# Side-chain changes in a minibinder against a Thermococcus rubrerythrin domain

The target was a rubrerythrin diiron-binding domain-containing protein from Thermococcus, and the binder was a helical miniprotein of 63 residues.

Target sequence: MKALERIEIRKAEVYRALLPLVPRDFKDDLKLLANHAERNAKLLREVDVPPNTKGMKEVEVALGFLEKALTDPEATVEDYYRYAIDAEEATARLYSELSMKAKSEKTRRLFRWLAEISREHAEILRRHLEMWEFMQESVEEEEIPEDLIEQWFEDIDL

Starting binder sequence: PPSEEELEARYAELRKYLFYFPRVLRDHPDDPAKQASAQRFYLNREPEIKEAARALRAARRAQ

All structures and changes in binding described here were predicted, not measured.

The site was largely helical. Binder helix 1 lay against the target's nonpolar M131, F134 and M135 and reached V139 and I144 in a loop. Binder helix 2 met the target's R24, D25, F26, D29, R127 and H128. Both helices touched target E130. Each design was made from, and compared with, the best one so far, called the template.

## K34Q

The first change, K34Q in helix 2, was predicted to help binding. The binder's lysine had rested on target R127 and formed a salt bridge with E130. Glutamine kept the packing and hydrogen-bonded to E130, which binder H28 now also engaged, while binder F19 lost touch with target V139. A neutral amide may have suited this spot because it could bond to the glutamate without placing a positive charge beside the arginine. This design became the template.

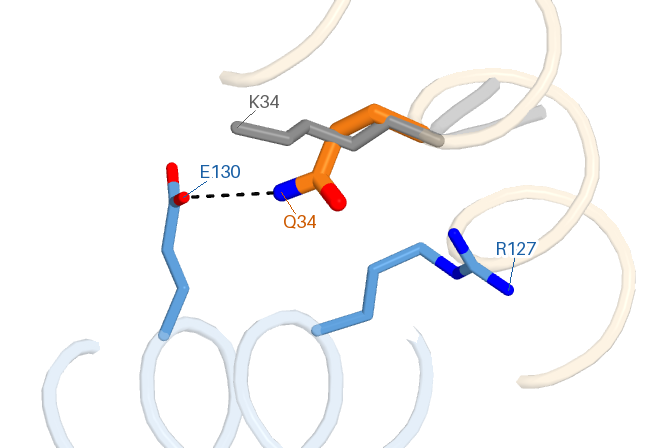
K34Q beside target R127 and E130, with the old side chain gray, the new one orange and target residues blue. Throughout, dashed lines are the polar contacts of just the one model drawn; only those that persist from model to model count as bonds in the text.

## L18A and E48Y

The L18A, E48Y design was predicted to bind far less tightly than the template, and no reliable bound structure emerged. In the template, L18 of helix 1 packed against target I144, and E48 of helix 2 formed a salt bridge with target R24. Alanine has little nonpolar surface and tyrosine lacks the negative charge, so either change could have been responsible. Neither was kept.

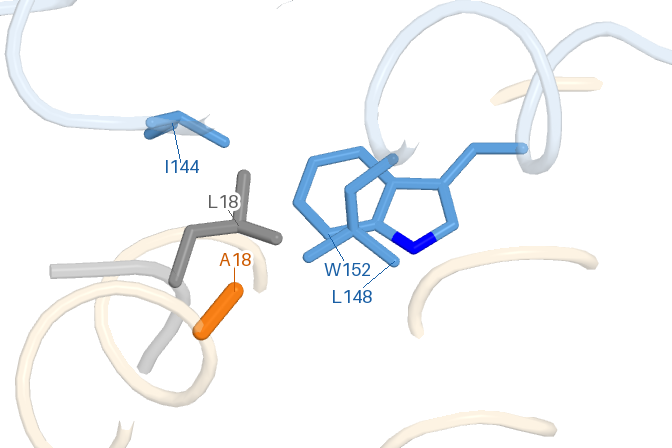
L18A with target I144, L148 and W152.

## E48A and A53M

For E48A with A53M, the computed verdict was a severely impaired binder, again without a trustworthy pose. Binder A53, in helix 2, had made no consistent target contact, and the larger methionine might have been hard to accommodate. The loss of the acid facing target R24, shared with the previous design, was another possible cause. Both changes were dropped.

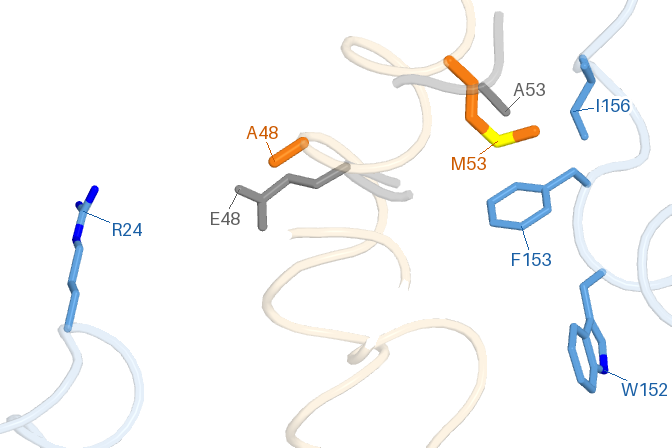
A53M and E48A with target R24, W152, F153 and I156.

## Q34H and F41W

With Q34H and F41W, both in helix 2, predicted affinity increased. Binder F41 had packed on target D25, F26 and M131. Tryptophan kept those contacts, extended to R127 and H128, and hydrogen-bonded to the backbone of D25, as its ring NH allows and phenylalanine cannot.

Histidine at binder position 34 stayed against target R127 but gave up the hydrogen bond to E130, while binder Y20 gained one. The tryptophan offered an attractive explanation, although it was never tested alone. Both changes entered the template.

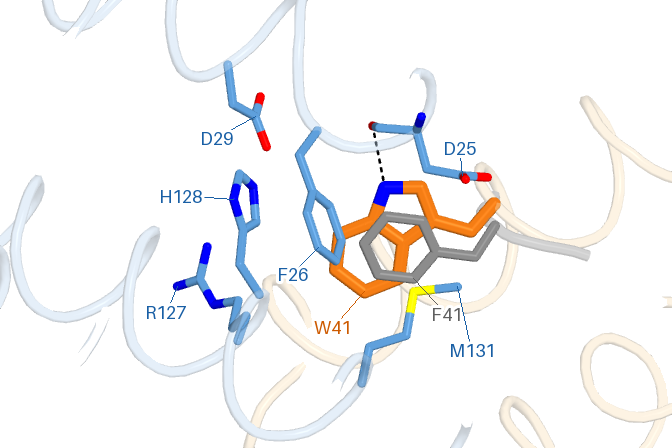
F41W among target D25, F26, D29, R127, H128 and M131.

## Y11W, R15K and F19L

Together, Y11W, R15K and F19L in helix 1 made little difference to modelled binding. Binder position 11 had no lasting target contact with either ring, and position 15 only grazed the target loop with either basic residue. At position 19, leucine retained the packing on target F134, E142 and I144 but lost V139 and E143. The smaller side chain appeared adequate, but the template was left as it was.

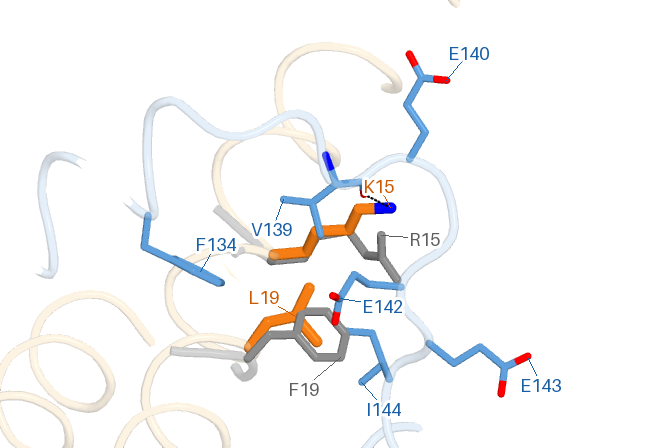
F19L and R15K with target F134, V139, E140, E142, E143 and I144.

## E48K

The E48K design was expected to bind much less tightly than the template. Reversing this charge in binder helix 2 replaced the salt bridge to target R24 with two positive groups close together. Because the change came alone, it showed that the model was sensitive to this position, most likely through charge. It also made the loss of E48 a stronger suspect in the earlier paired changes. Glutamate stayed.

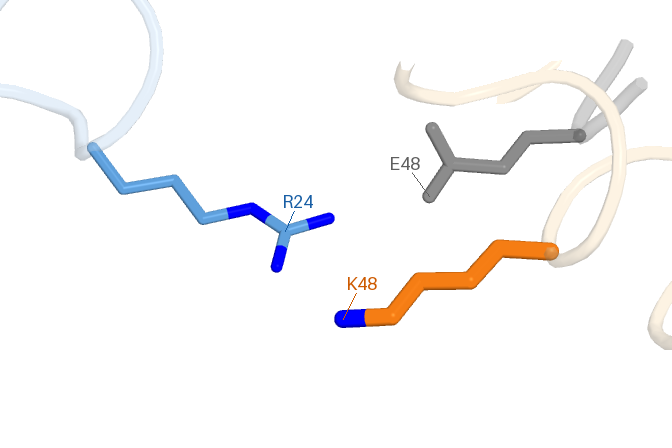
E48K next to target R24.

## Y20L, N44Y and R45Q

The combination of Y20L, N44Y and R45Q was judged a greatly impaired binder in the prediction, which gave no dependable complex. Binder Y20 had lain against target E130, M131 and F134, hydrogen-bonding to E130 and the M131 backbone. Leucine offers neither the ring nor the hydroxyl. In helix 2, glutamine could not replace the salt bridge from R45 to target D25, and tyrosine added bulk where N44 had only brushed target R24. These effects could not be separated, and all three changes were discarded.

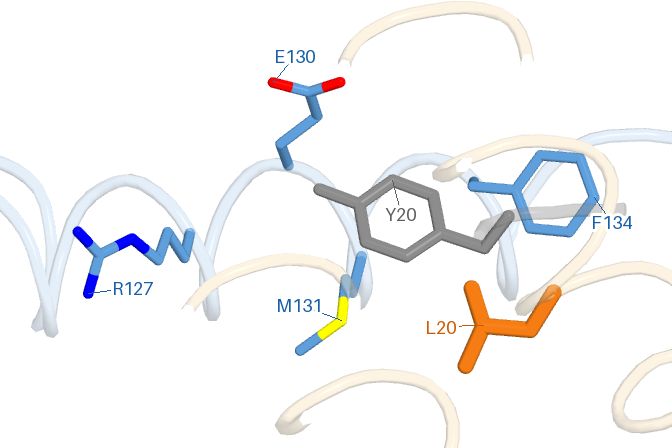
Y20L with target R127, E130, M131 and F134.

## L18R, R45F and R61K

With L18R, R45F and R61K, predicted affinity fell sharply. Binder L18 had packed on target I144 and W152. Arginine left that nonpolar patch for F153, the E154 backbone and a salt bridge with D155. Phenylalanine at binder position 45 touched target R24 and D25 but could not pair with the acid, and position 61 stayed clear of the target.

Binder Y11 and Y42 gained packing on target L158 and F153, while binder Y20 lost its bond to E130. The new contacts apparently did not repay the losses, and the template stood.

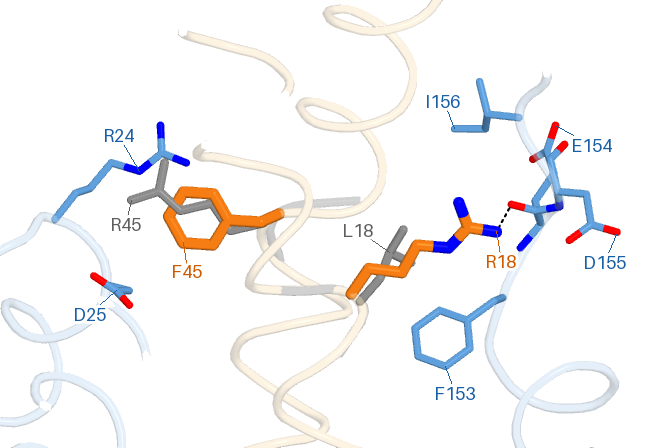
L18R and R45F, with the old binder laid onto the new pose, near target R24, D25, F153, E154, D155 and I156.

## R15K, F19L and F21L

R15K, F19L and F21L, all in helix 1, were predicted to strengthen binding. Where binder R15 had skimmed target E140 and E142, lysine packed on V139 and I144, presumably through its hydrocarbon stem. L19 covered less of the loop than phenylalanine but held target F134 and V139. Binder K16 gained packing on target F134, and binder H34 on E130.

Position 21 made no steady target contact before or after. The other two changes had been neutral alongside Y11W, so F21L may have helped indirectly, or Y11W may have masked a benefit. The contacts did not settle this. All three changes were carried forward.

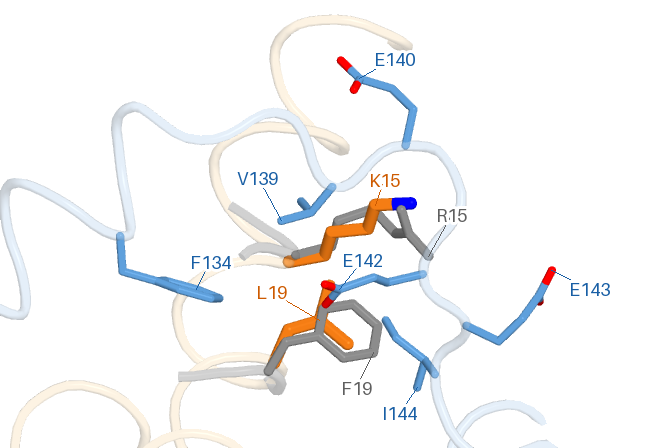
F19L and R15K with target F134, V139, E140, E142, E143 and I144.

## R57H

The R57H design bound about as tightly as the template in the model. Both side chains, late in binder helix 2, rested on target F153, suggesting that this contact did not require arginine's full positive charge. The change was not adopted.

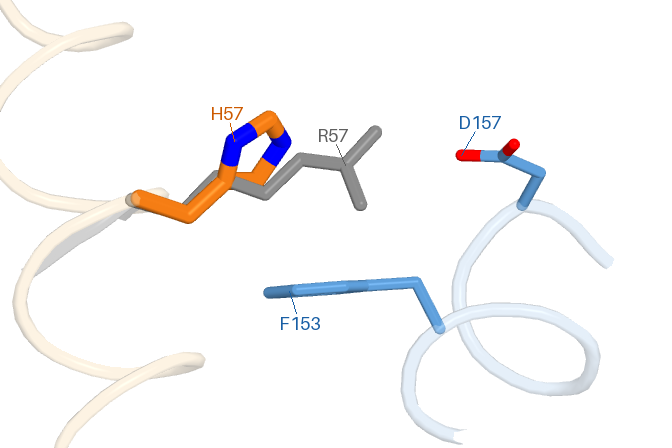
R57H near target F153 and D157.

## L19G, Y20F and I49L

For L19G, Y20F and I49L, the computed verdict was a much poorer binder. Glycine gave up the packing of binder L19 on target V139 and scarcely reached F134; it also tends to destabilize helices. F20 preserved the ring contacts but lacked the hydroxyl to bond with target E130. Position 49, in helix 2, still packed on target W152.

Binder K16 and H34 also lost their packing on target F134 and E130, respectively. The helix 1 changes seemed the likelier causes, though neither was isolated. None was kept.

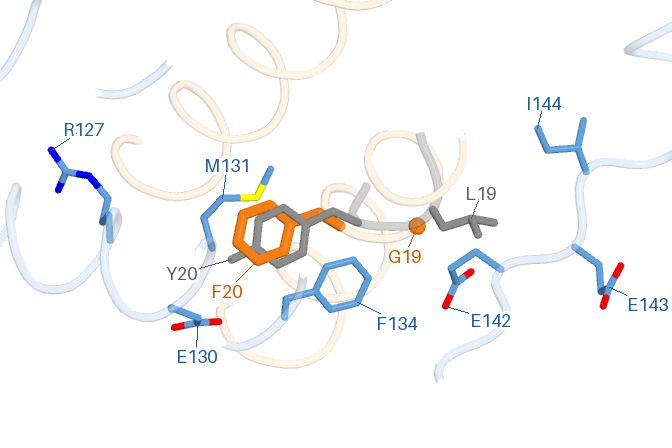
Y20F and L19G with target R127, E130, M131, F134, E142, E143 and I144.

## L19M, I49D and R57Y

With L19M, I49D and R57Y, expected affinity decreased steeply. Binder M19 traded target F134 and V139 for E143, I144 and P145. D49 lost isoleucine's contact with target W152, a nonpolar surface ill suited to a carboxylate, while Y57 kept F153 and added I149.

Binder L14, P22 and Y42 found new contacts around target L148 and W152, but binder R45 stopped packing on target R24 and E48 lost its salt bridge there. Gains at one end may have come at the expense of the other. The template was retained.

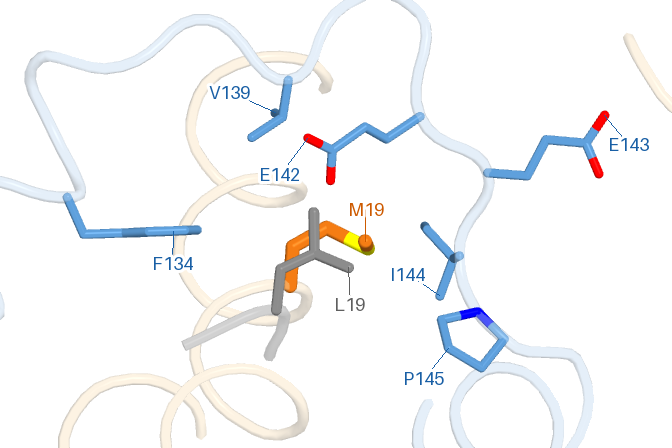
L19M with target F134, V139, E142, E143, I144 and P145.

## A12R, K15L and K50Y

A12R, K15L and K50Y left predicted binding essentially unchanged. Binder A12 had hardly reached the target loop, whereas R12 bonded to the V139 backbone and paired with E141. In helix 2, Y50 extended the packing on target W152 to F153 and I156. However, L15 kept only target I144, and binder K16 lost F134. Gains and losses may have cancelled, and exposed salt bridges often contribute little. The changes were set aside.

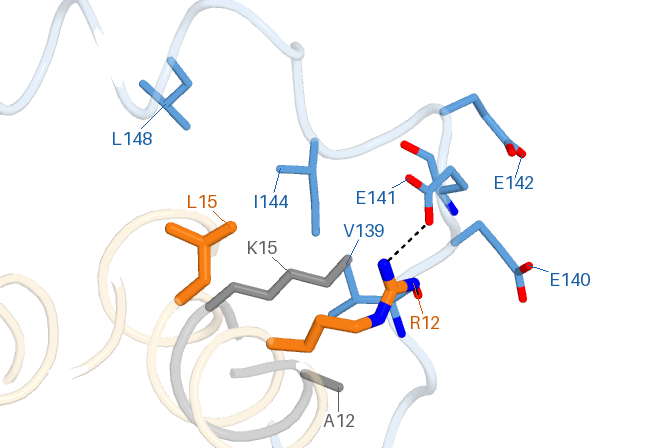
K15L and A12R with target V139, E140, E141, E142, I144 and L148.

## R40Y and R54N

The R40Y, R54N design was modelled to bind far more weakly than the template. Both changes removed a salt bridge from helix 2. Y40 made only a hydrogen bond to target D29, though it added packing on R127. Binder R54 had engaged the target's W152 backbone, F153 and D155, whereas the short asparagine merely grazed I156 and L158.

Elsewhere, binder R10 moved up to target R24 and D25, and binder K16 lost its hold on F134 and M135. The disturbance thus seemed to spread beyond the changed sites. Both arginines stayed.

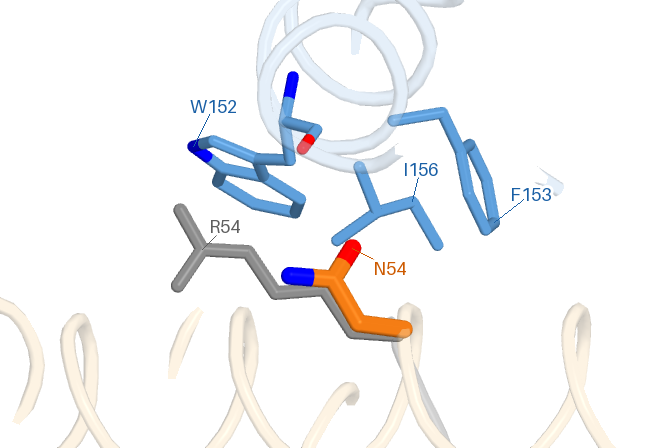
R54N, with the old binder laid onto the new pose, near target W152, F153 and I156.

## K16Q and R57K

For K16Q with R57K, the predicted verdict was an impaired binder, and the pose shifted. Binder K16 had lain along target F134, M135 and V139 and hydrogen-bonded to the backbones of M135 and E137. Lysine's long stem and terminal amine seemed well suited to this helix end; glutamine kept only the M135 packing. K57 also lost target F153, so the cost could not be assigned to one change. Binder R23 gained a salt bridge with target E141, but the design was not kept.

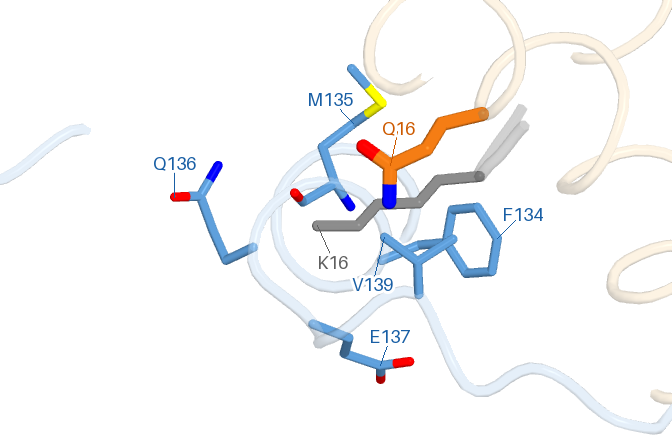
K16Q with target F134, M135, Q136, E137 and V139.

## S37Q

With S37Q in helix 2, computed affinity was maintained. Serine had only brushed target R127, and glutamine lightly touched both R127 and D29. Binder H34 lost its packing on target E130, and binder R40 lost its salt bridge with D29, which suggested that neither contact was essential. The template kept serine.

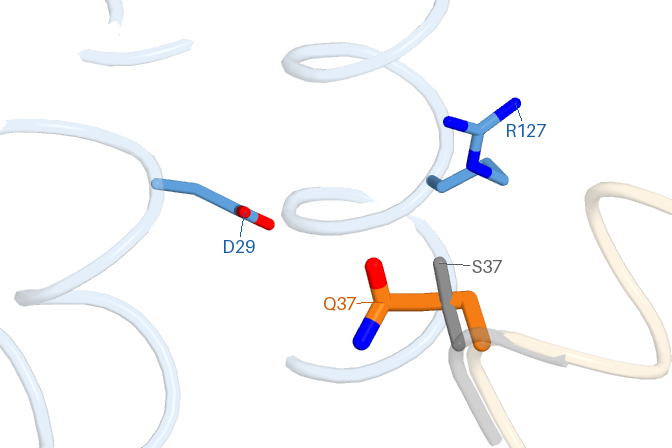
S37Q near target D29 and R127.

## A33S

A33S had no appreciable effect on predicted binding. Both small side chains, in binder helix 2, sat at the fringe of target R127, and the added hydroxyl found no partner on the target. Alanine was retained.

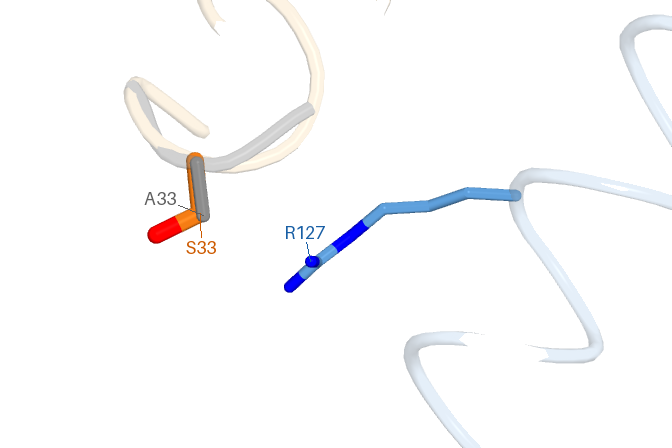
A33S near target R127.

## The best design

The best design carried R15K, F19L, F21L, K34H (by way of glutamine) and F41W. It was predicted to bind far better than the starting binder, with a confidently modelled interface.

Final binder sequence: PPSEEELEARYAELKKYLLYLPRVLRDHPDDPAHQASAQRWYLNREPEIKEAARALRAARRAQ

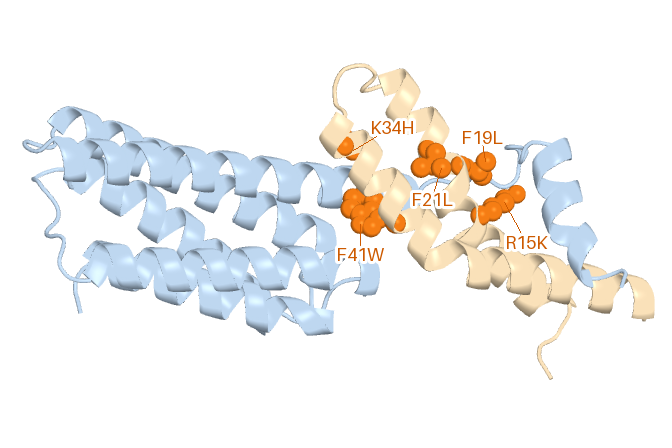
The whole final complex, with the target pale blue, the binder pale orange and the side chains that differ from the start as orange spheres.

## What the predictions favor against this target

On binder helix 1, the predictions favored a largely nonpolar face with well-placed hydrogen bonds. Y20 covered target M131 and F134 and bonded to E130, while Y17 packed on M131 and M135 and bonded to D25. K16 reached the target backbone at M135 and E137, and K15, L18 and L19 lay against the surface formed by F134, V139, I144, L148 and W152.

On helix 2, they favored a large aromatic hydrogen-bond donor at position 41, between target F26 and M131, and glutamine or histidine at 34. Position 49 suited a nonpolar side chain against target W152. Charges were best matched, with binder E48 facing target R24, R45 facing D25 and R54 facing D155. Positions 33, 37 and 57 tolerated some substitution.

The clearest thing to avoid was a positive charge at binder position 48. Designs with alanine or arginine at 18, glycine or methionine at 19, or aspartate at 49 also fared poorly in the predictions, as did those replacing K16, Y20, R45 or R54, although each carried other changes. Extra peripheral contacts were not predicted to make up for disturbing these positions.